Substitutions in a minibinder against an Oceanobacillus hydrolase

The binder covers a surface of the Oceanobacillus hydrolase where helices with exposed hydrophobic side chains meet loops rich in acidic residues. The starting design, a 68-residue minibinder, lays its first helix mainly across the target's helices and its second along the loops and a neighboring helix. All structures and effects here come from computer prediction, with no experiment to confirm them.

Target: MDTHNIYYVTIDTKEIRTFSVPDNEIEFEIKATDEQVLEIKEIFSRLDKESKNAMKYIGFKPFDEWGADDERDSYKEDINNLFSIIKKLGTKDTQRKLSEMGINNS

Starting design: QSSKSEKIFYYIIILLFDIDIVRFLIKEIKDDDDDDDDDDEIIKFLRSILRFIRSIYRIAARILQKNQ

Folding the sequences together gives this model.
Amino acid sequence: MDTHNIYYVTIDTKEIRTFSVPDNEIEFEIKATDEQVLEIKEIFSRLDKESKNAMKYIGFKPFDEWGADDERDSYKEDINNLFSIIKKLGTKDTQRKLSEMGINNS
Amino acid sequence: QSSKSEKIFYYIIILLFDIDIVRFLIKEIKDDDDDDDDDDEIIKFLRSILRFIRSIYRIAARILQKNQ
């Protein structure tokens, strides 16, 4: 038990807490080191950048959907990576929830 | 292996993306305009949209968990 702590990840708000939030939140319990928490925070940062770029592209070139689709593809990849990491670090409850969502870390 | 579960997960990704877009719209308005009353009503509207999309996300995620 040297460096692993329990964290609660809420993906829609991009928050990582040391305590559970009330019943109306979708949260994922993980057991992680501080370095692994930083990895998740870096993915959150990439998601923010990708959505910001997608919004600027849509507003700047509203009739060019390929630019927005490229940022959506990067966003989709980073979301898949995020759920994969959360499953890997997740407690049994979290891994069961993610398996039901069709996320497999084969 | 359920294709239904994969479709629901795809919708979750879209919902998360839409949540991020609305969050950035709110941030852009707040960064460009401090204490303008007209912008307060726009921000309130966008926050209500954000709450609505987040509630759909929560419903989709819980439906997926109950899908046996």

Each mutant is built on, and compared with, the best design so far, called the parent. Substituted positions always belong to the binder.

Mutant 1. The substitutions are I to K at position 19 and F to K at position 24. I19 only grazes target D12, while F24 rests on target D48, S51, K52 and M55. The pair is predicted to destabilize the complex severely, and the parent stays. The mutant has no reliable placement on the target, so new contacts cannot be read and neither lysine can be blamed alone.

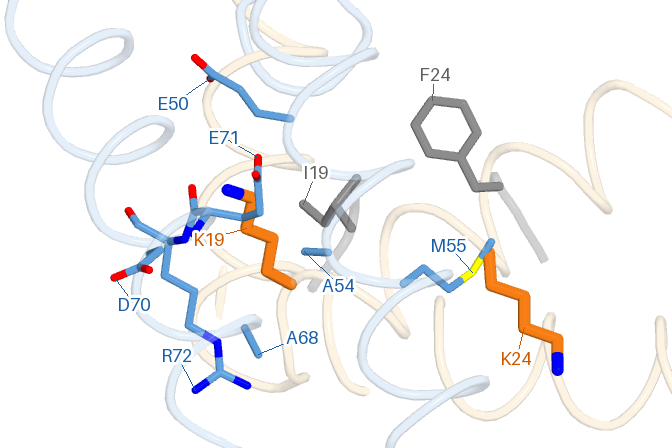
I19K and F24K overlaid on the parent's pose near target A54, M55 and R72, with old side chains gray, new ones orange and target residues blue. Here and below, any dashes link polar atoms that lie close in one sampled model; the discussion ignores those that don't recur across predictions.

Mutant 2. A to V at position 61 enlarges a second-helix residue that touches target I26. Predicted affinity is higher, and this mutant becomes the parent. V61 keeps I26 and reaches target M101, which binder Q65 now contacts too. The branched side chain probably fills space between these hydrophobic residues.

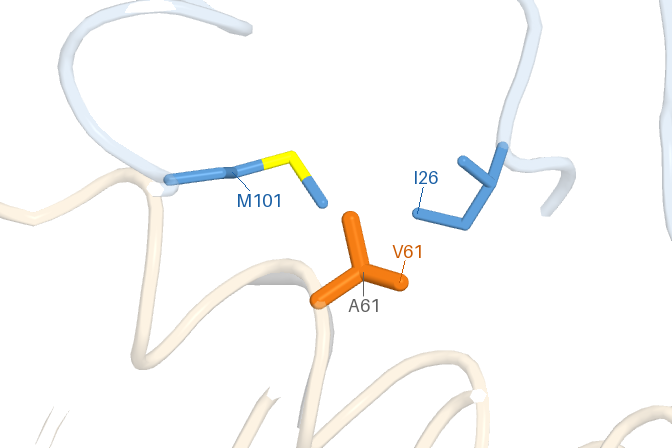
A61V with target I26 and M101.

Mutant 3. I to V at position 13 comes with I to F at position 19. I13 lies against target Y75, K76 and I79, and I19 brushes target D12. The mutant is predicted to bind far worse and is dropped. V13 keeps the same partners, F19 leans on D12, and binder D20 no longer packs against Y75. Looser packing or a ring crowding an acidic loop could be responsible, but the modest contact changes hardly explain so large a loss.

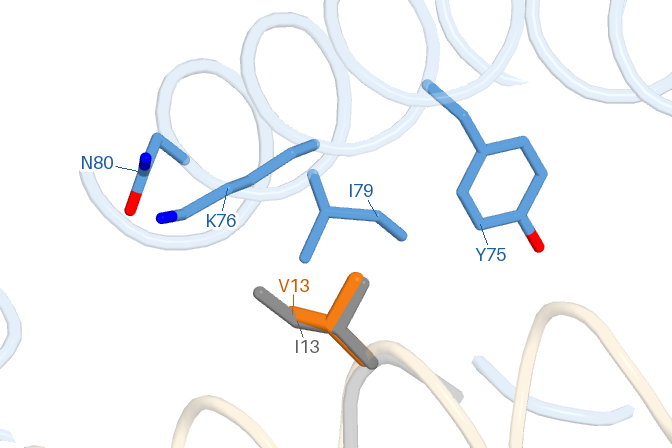
I13V with target Y75, K76, I79 and N80.

Mutant 4. L to F at position 25 replaces a first-helix residue resting on target M55. Predicted affinity is about the same, so L25 stays. The ring also meets only M55, suggesting that extra bulk finds nothing more to cover.

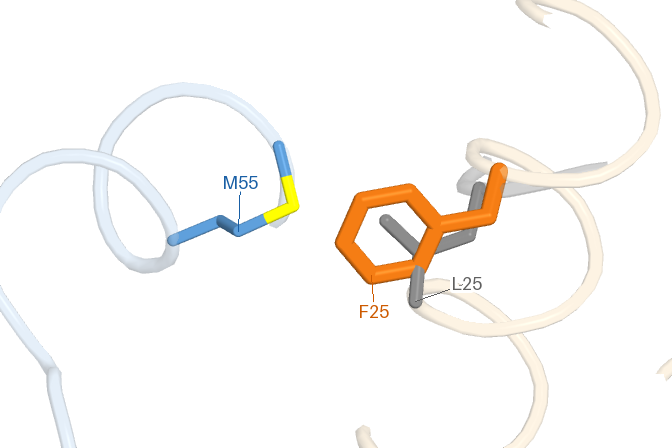
L25F with target M55.

Mutant 5. F to H at position 24 changes a ring that, in this parent, contacts target K52 and M55. The substitution is expected to enhance affinity and is carried forward. H24 packs against target D48, S51, K52 and M55, and hydrogen bonds to S51 and the backbone of D48 and K52. Histidine likely suits this partly polar helix face by combining packing with hydrogen bonds that phenylalanine cannot make.

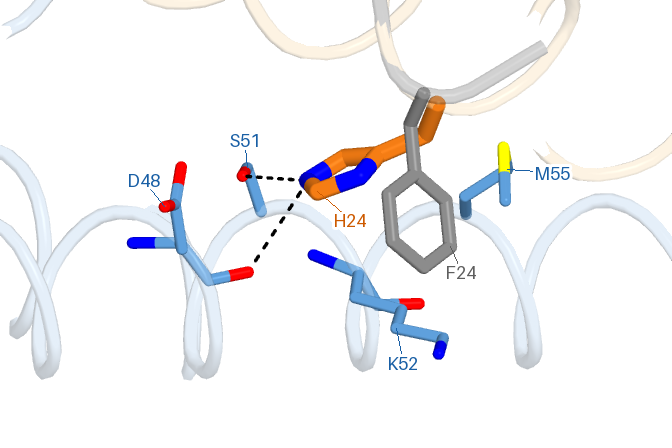
F24H with target D48, S51, K52 and M55.

Mutant 6. The substitutions are F to L at position 17 and D to T at position 20. F17 covers target S51, A54 and Y75. D20 forms a salt bridge with target K14, hydrogen bonds to Y75 and touches S51, though it lies near the like-charged target D48. The mutant is inferior by the score and is set aside. L17 loses A54, while T20 has only a hydrogen bond to K14 and gives up Y75. Either loss could matter.

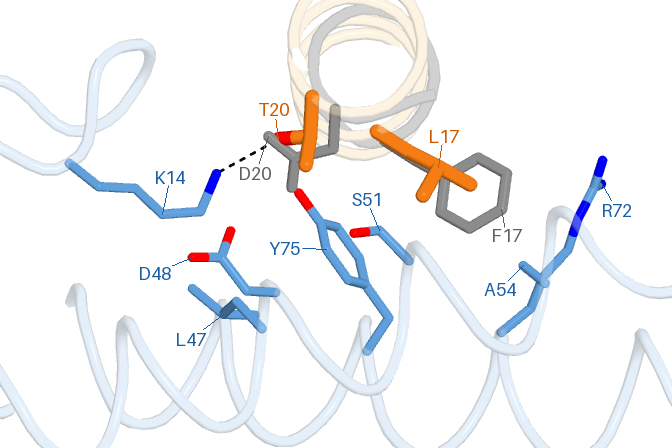
F17L and D20T with target K14, S51, A54 and Y75.

Mutant 7. Y to E at position 10 replaces a residue in slight contact with target K76. The predicted stability of the complex hardly moves, and the parent stands. E10 makes a salt bridge with K76, but an ion pair at the edge of an interface may barely repay the cost of displacing water.

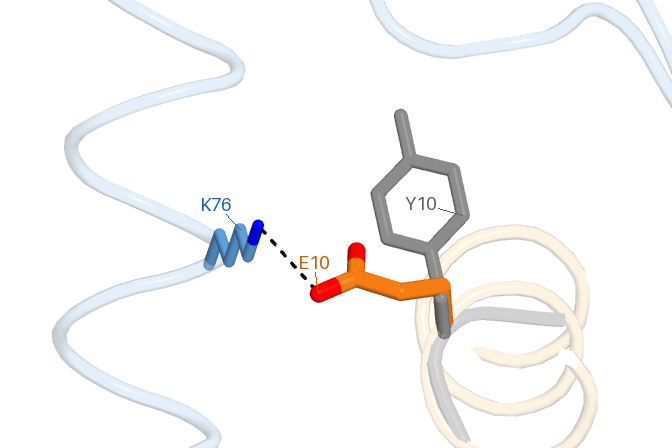
Y10E with target K76.

Mutant 8. R to K at position 58 alters a second-helix residue lying on target I26. The mutant is predicted to bind about equally well and is not kept. K58 retains I26, pairs with target E25 and hydrogen bonds to the backbone of target N24. Binder R62 loses its own bond to that backbone, so the changes may offset each other.

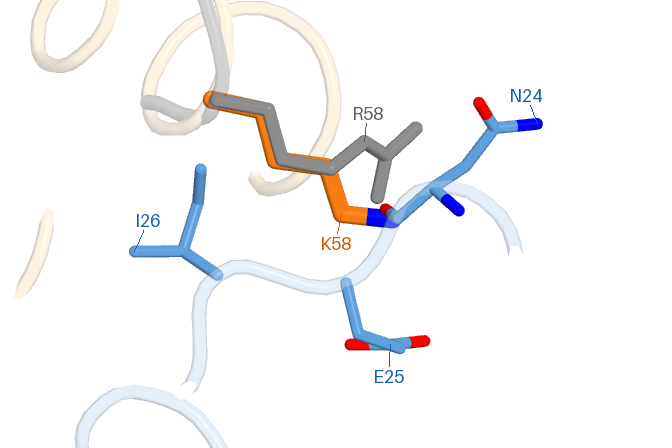
R58K with target N24, E25 and I26.

Mutant 9. R to Y at position 54 replaces an arginine that forms salt bridges with target D12 and E25. This is expected to reduce affinity, so R54 remains. Y54 packs on and hydrogen bonds to D12 but leaves E25, and binder F17 and R62 lose hydrogen bonds elsewhere. A rigid, neutral ring may suit these acidic loops less than a flexible, positive chain.

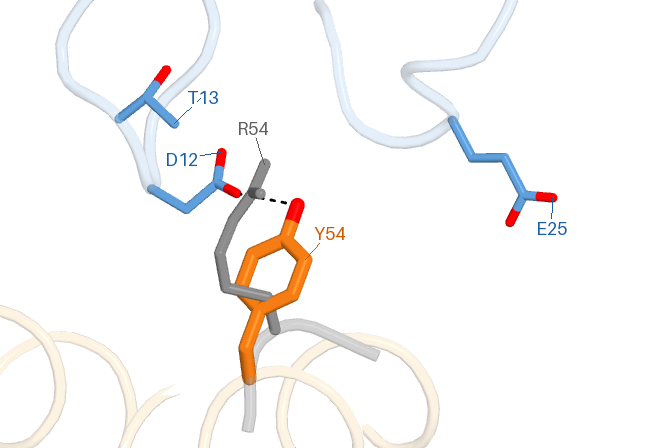
R54Y with target D12, T13 and E25.

Mutant 10. Y to I at position 10 again changes the tyrosine that skims target K76. The score is essentially level, and the parent is retained. I10 has no persistent contact with the target. With Y, E and I performing alike, this position seems to contribute little in this parent.

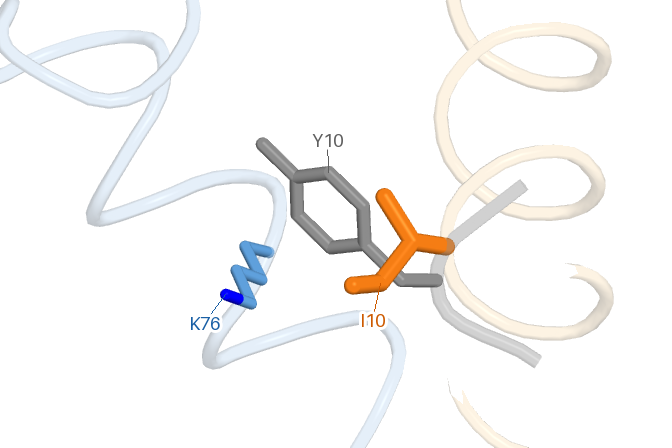
Y10I with target K76.

Mutant 11. V to G at position 61 removes the side chain between target I26 and M101. Predicted affinity is lower, and V61 stays. G61 scarcely reaches I26, while binder R62 loses target N24 and I26 and binder Q65 loses M101. Together with mutant 2, this suggests that the site needs hydrophobic filling, although glycine may also loosen the helix.

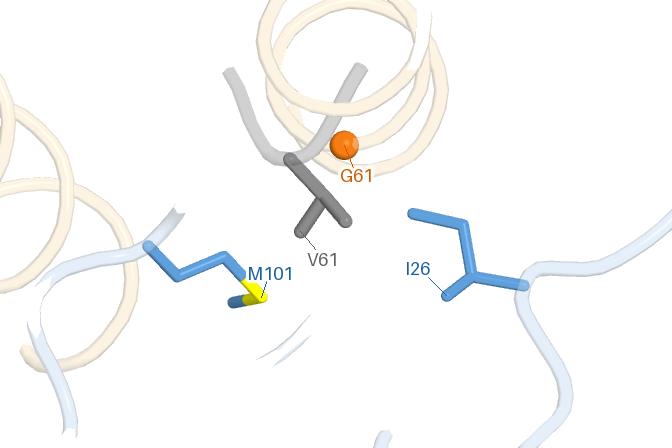
V61G with target I26 and M101.

Mutant 12. D to R at position 20 reverses the charge of the residue engaging target K14, S51 and Y75 near D48. The substitution is predicted to destabilize the complex greatly and is discarded. No dependable bound arrangement emerges. Arginine might have been welcome beside D48, but its length and repulsion from K14 probably outweigh that attraction.

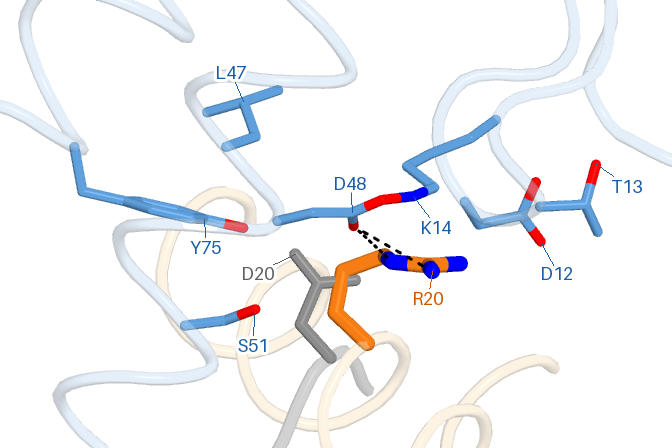
D20R with target K14, D48, S51 and Y75.

Mutant 13. L to T at position 25 puts a smaller, polar residue where leucine meets target M55. Little change in affinity is expected, and the parent continues. T25 nearly loses M55, while binder I14 picks up target F63. Since both larger and smaller residues are tolerated, the contact at position 25 appears peripheral.

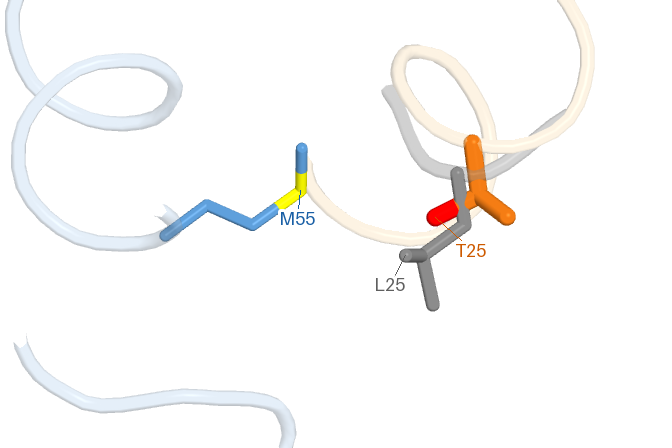
L25T with target M55.

Mutant 14. L to A at position 64 shortens a second-helix residue touching target M101. The mutant is neither superior nor inferior by the score, so L64 is kept. A64 still contacts M101, suggesting that the outer part of the leucine adds little.

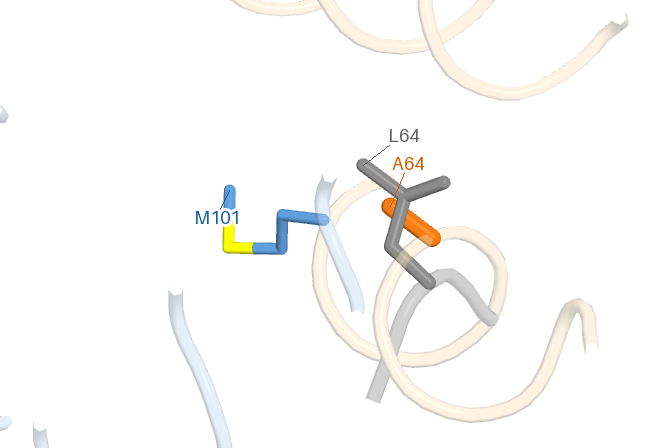
L64A with target M101.

Mutant 15. H to Q at position 24 replaces the ring that packs and hydrogen bonds along target D48, S51, K52 and M55. Predicted affinity holds steady, and H24 stays. Q24 hydrogen bonds to D48 and S51 and lies against S51, K52 and M55. The site therefore seems to value hydrogen bonding with packing, whether or not a ring supplies it.

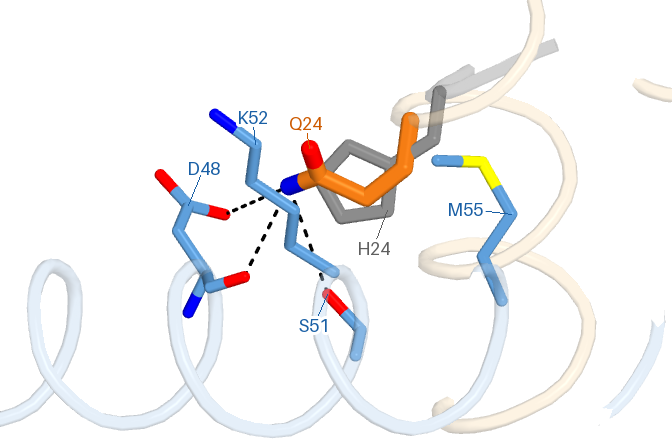
H24Q with target D48, S51, K52 and M55.

Mutant 16. I to M at position 12 comes with R to K at position 54. I12 just reaches target M101, and R54 pairs with target D12 and E25. The combination is predicted to stabilize the complex and becomes the parent. M12 packs on target F83, while K54 lacks the salt bridges and only skirts target D12 and T13. Elsewhere, binder I14 and L15 gain target F63, binder D18 gains target P62, and binder Q65 loses target K97. Added hydrophobic packing may explain the gain, but neither substitution is tested alone.

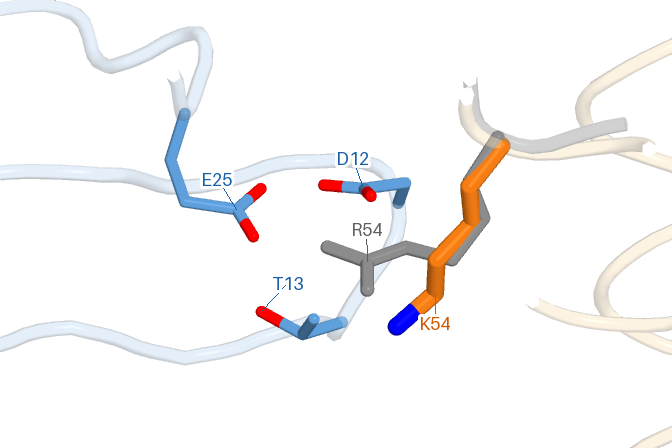
R54K with target D12, T13 and E25.

Mutant 16 is the best design overall, carrying M12, H24, K54 and V61. It is predicted to bind far better than the starting design, with a confidently modelled interface.

Final design: QSSKSEKIFYYMIILLFDIDIVRHLIKEIKDDDDDDDDDDEIIKFLRSILRFIKSIYRIAVRILQKNQ

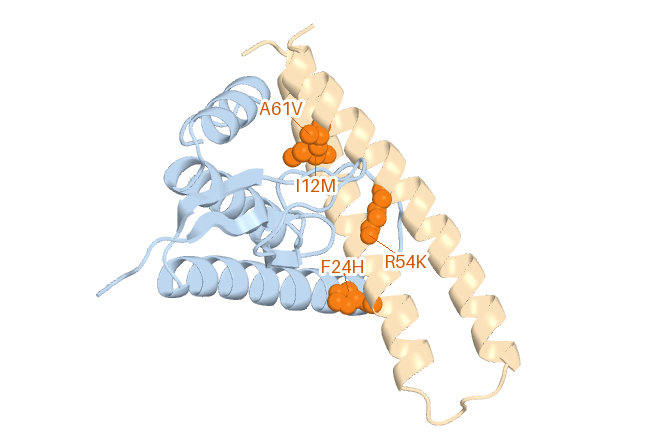
The final complex, with the target pale blue, the binder pale orange and side chains that differ from the start as orange spheres.

Against this target, the predictions favor a hydrophobic first helix with well-placed polar groups. In the final model, binder F9 and M12 cover target F83, binder I13 and F17 pack around target W66 and Y75, and binder I14 and L15 meet target F63, though none of these is tested singly. The clearest preferences are aspartate at position 20, facing target K14 and Y75; a hydrogen-bonding H or Q at position 24, against target D48 and S51; and a compact hydrophobic residue such as V at position 61, between target I26 and M101. Position 54 accommodates R, or K alongside M12, so its salt bridges appear dispensable in that setting. Positions 10, 25, 58 and 64 tolerate the substitutions tried, and added salt bridges at 10 and 58 bring no predicted gain.

The predictions disfavor R at position 20, Y at 54 and G at 61. They also disfavor the pairs K19 with K24, V13 with F19, and L17 with T20, in which the individual contributions remain unresolved.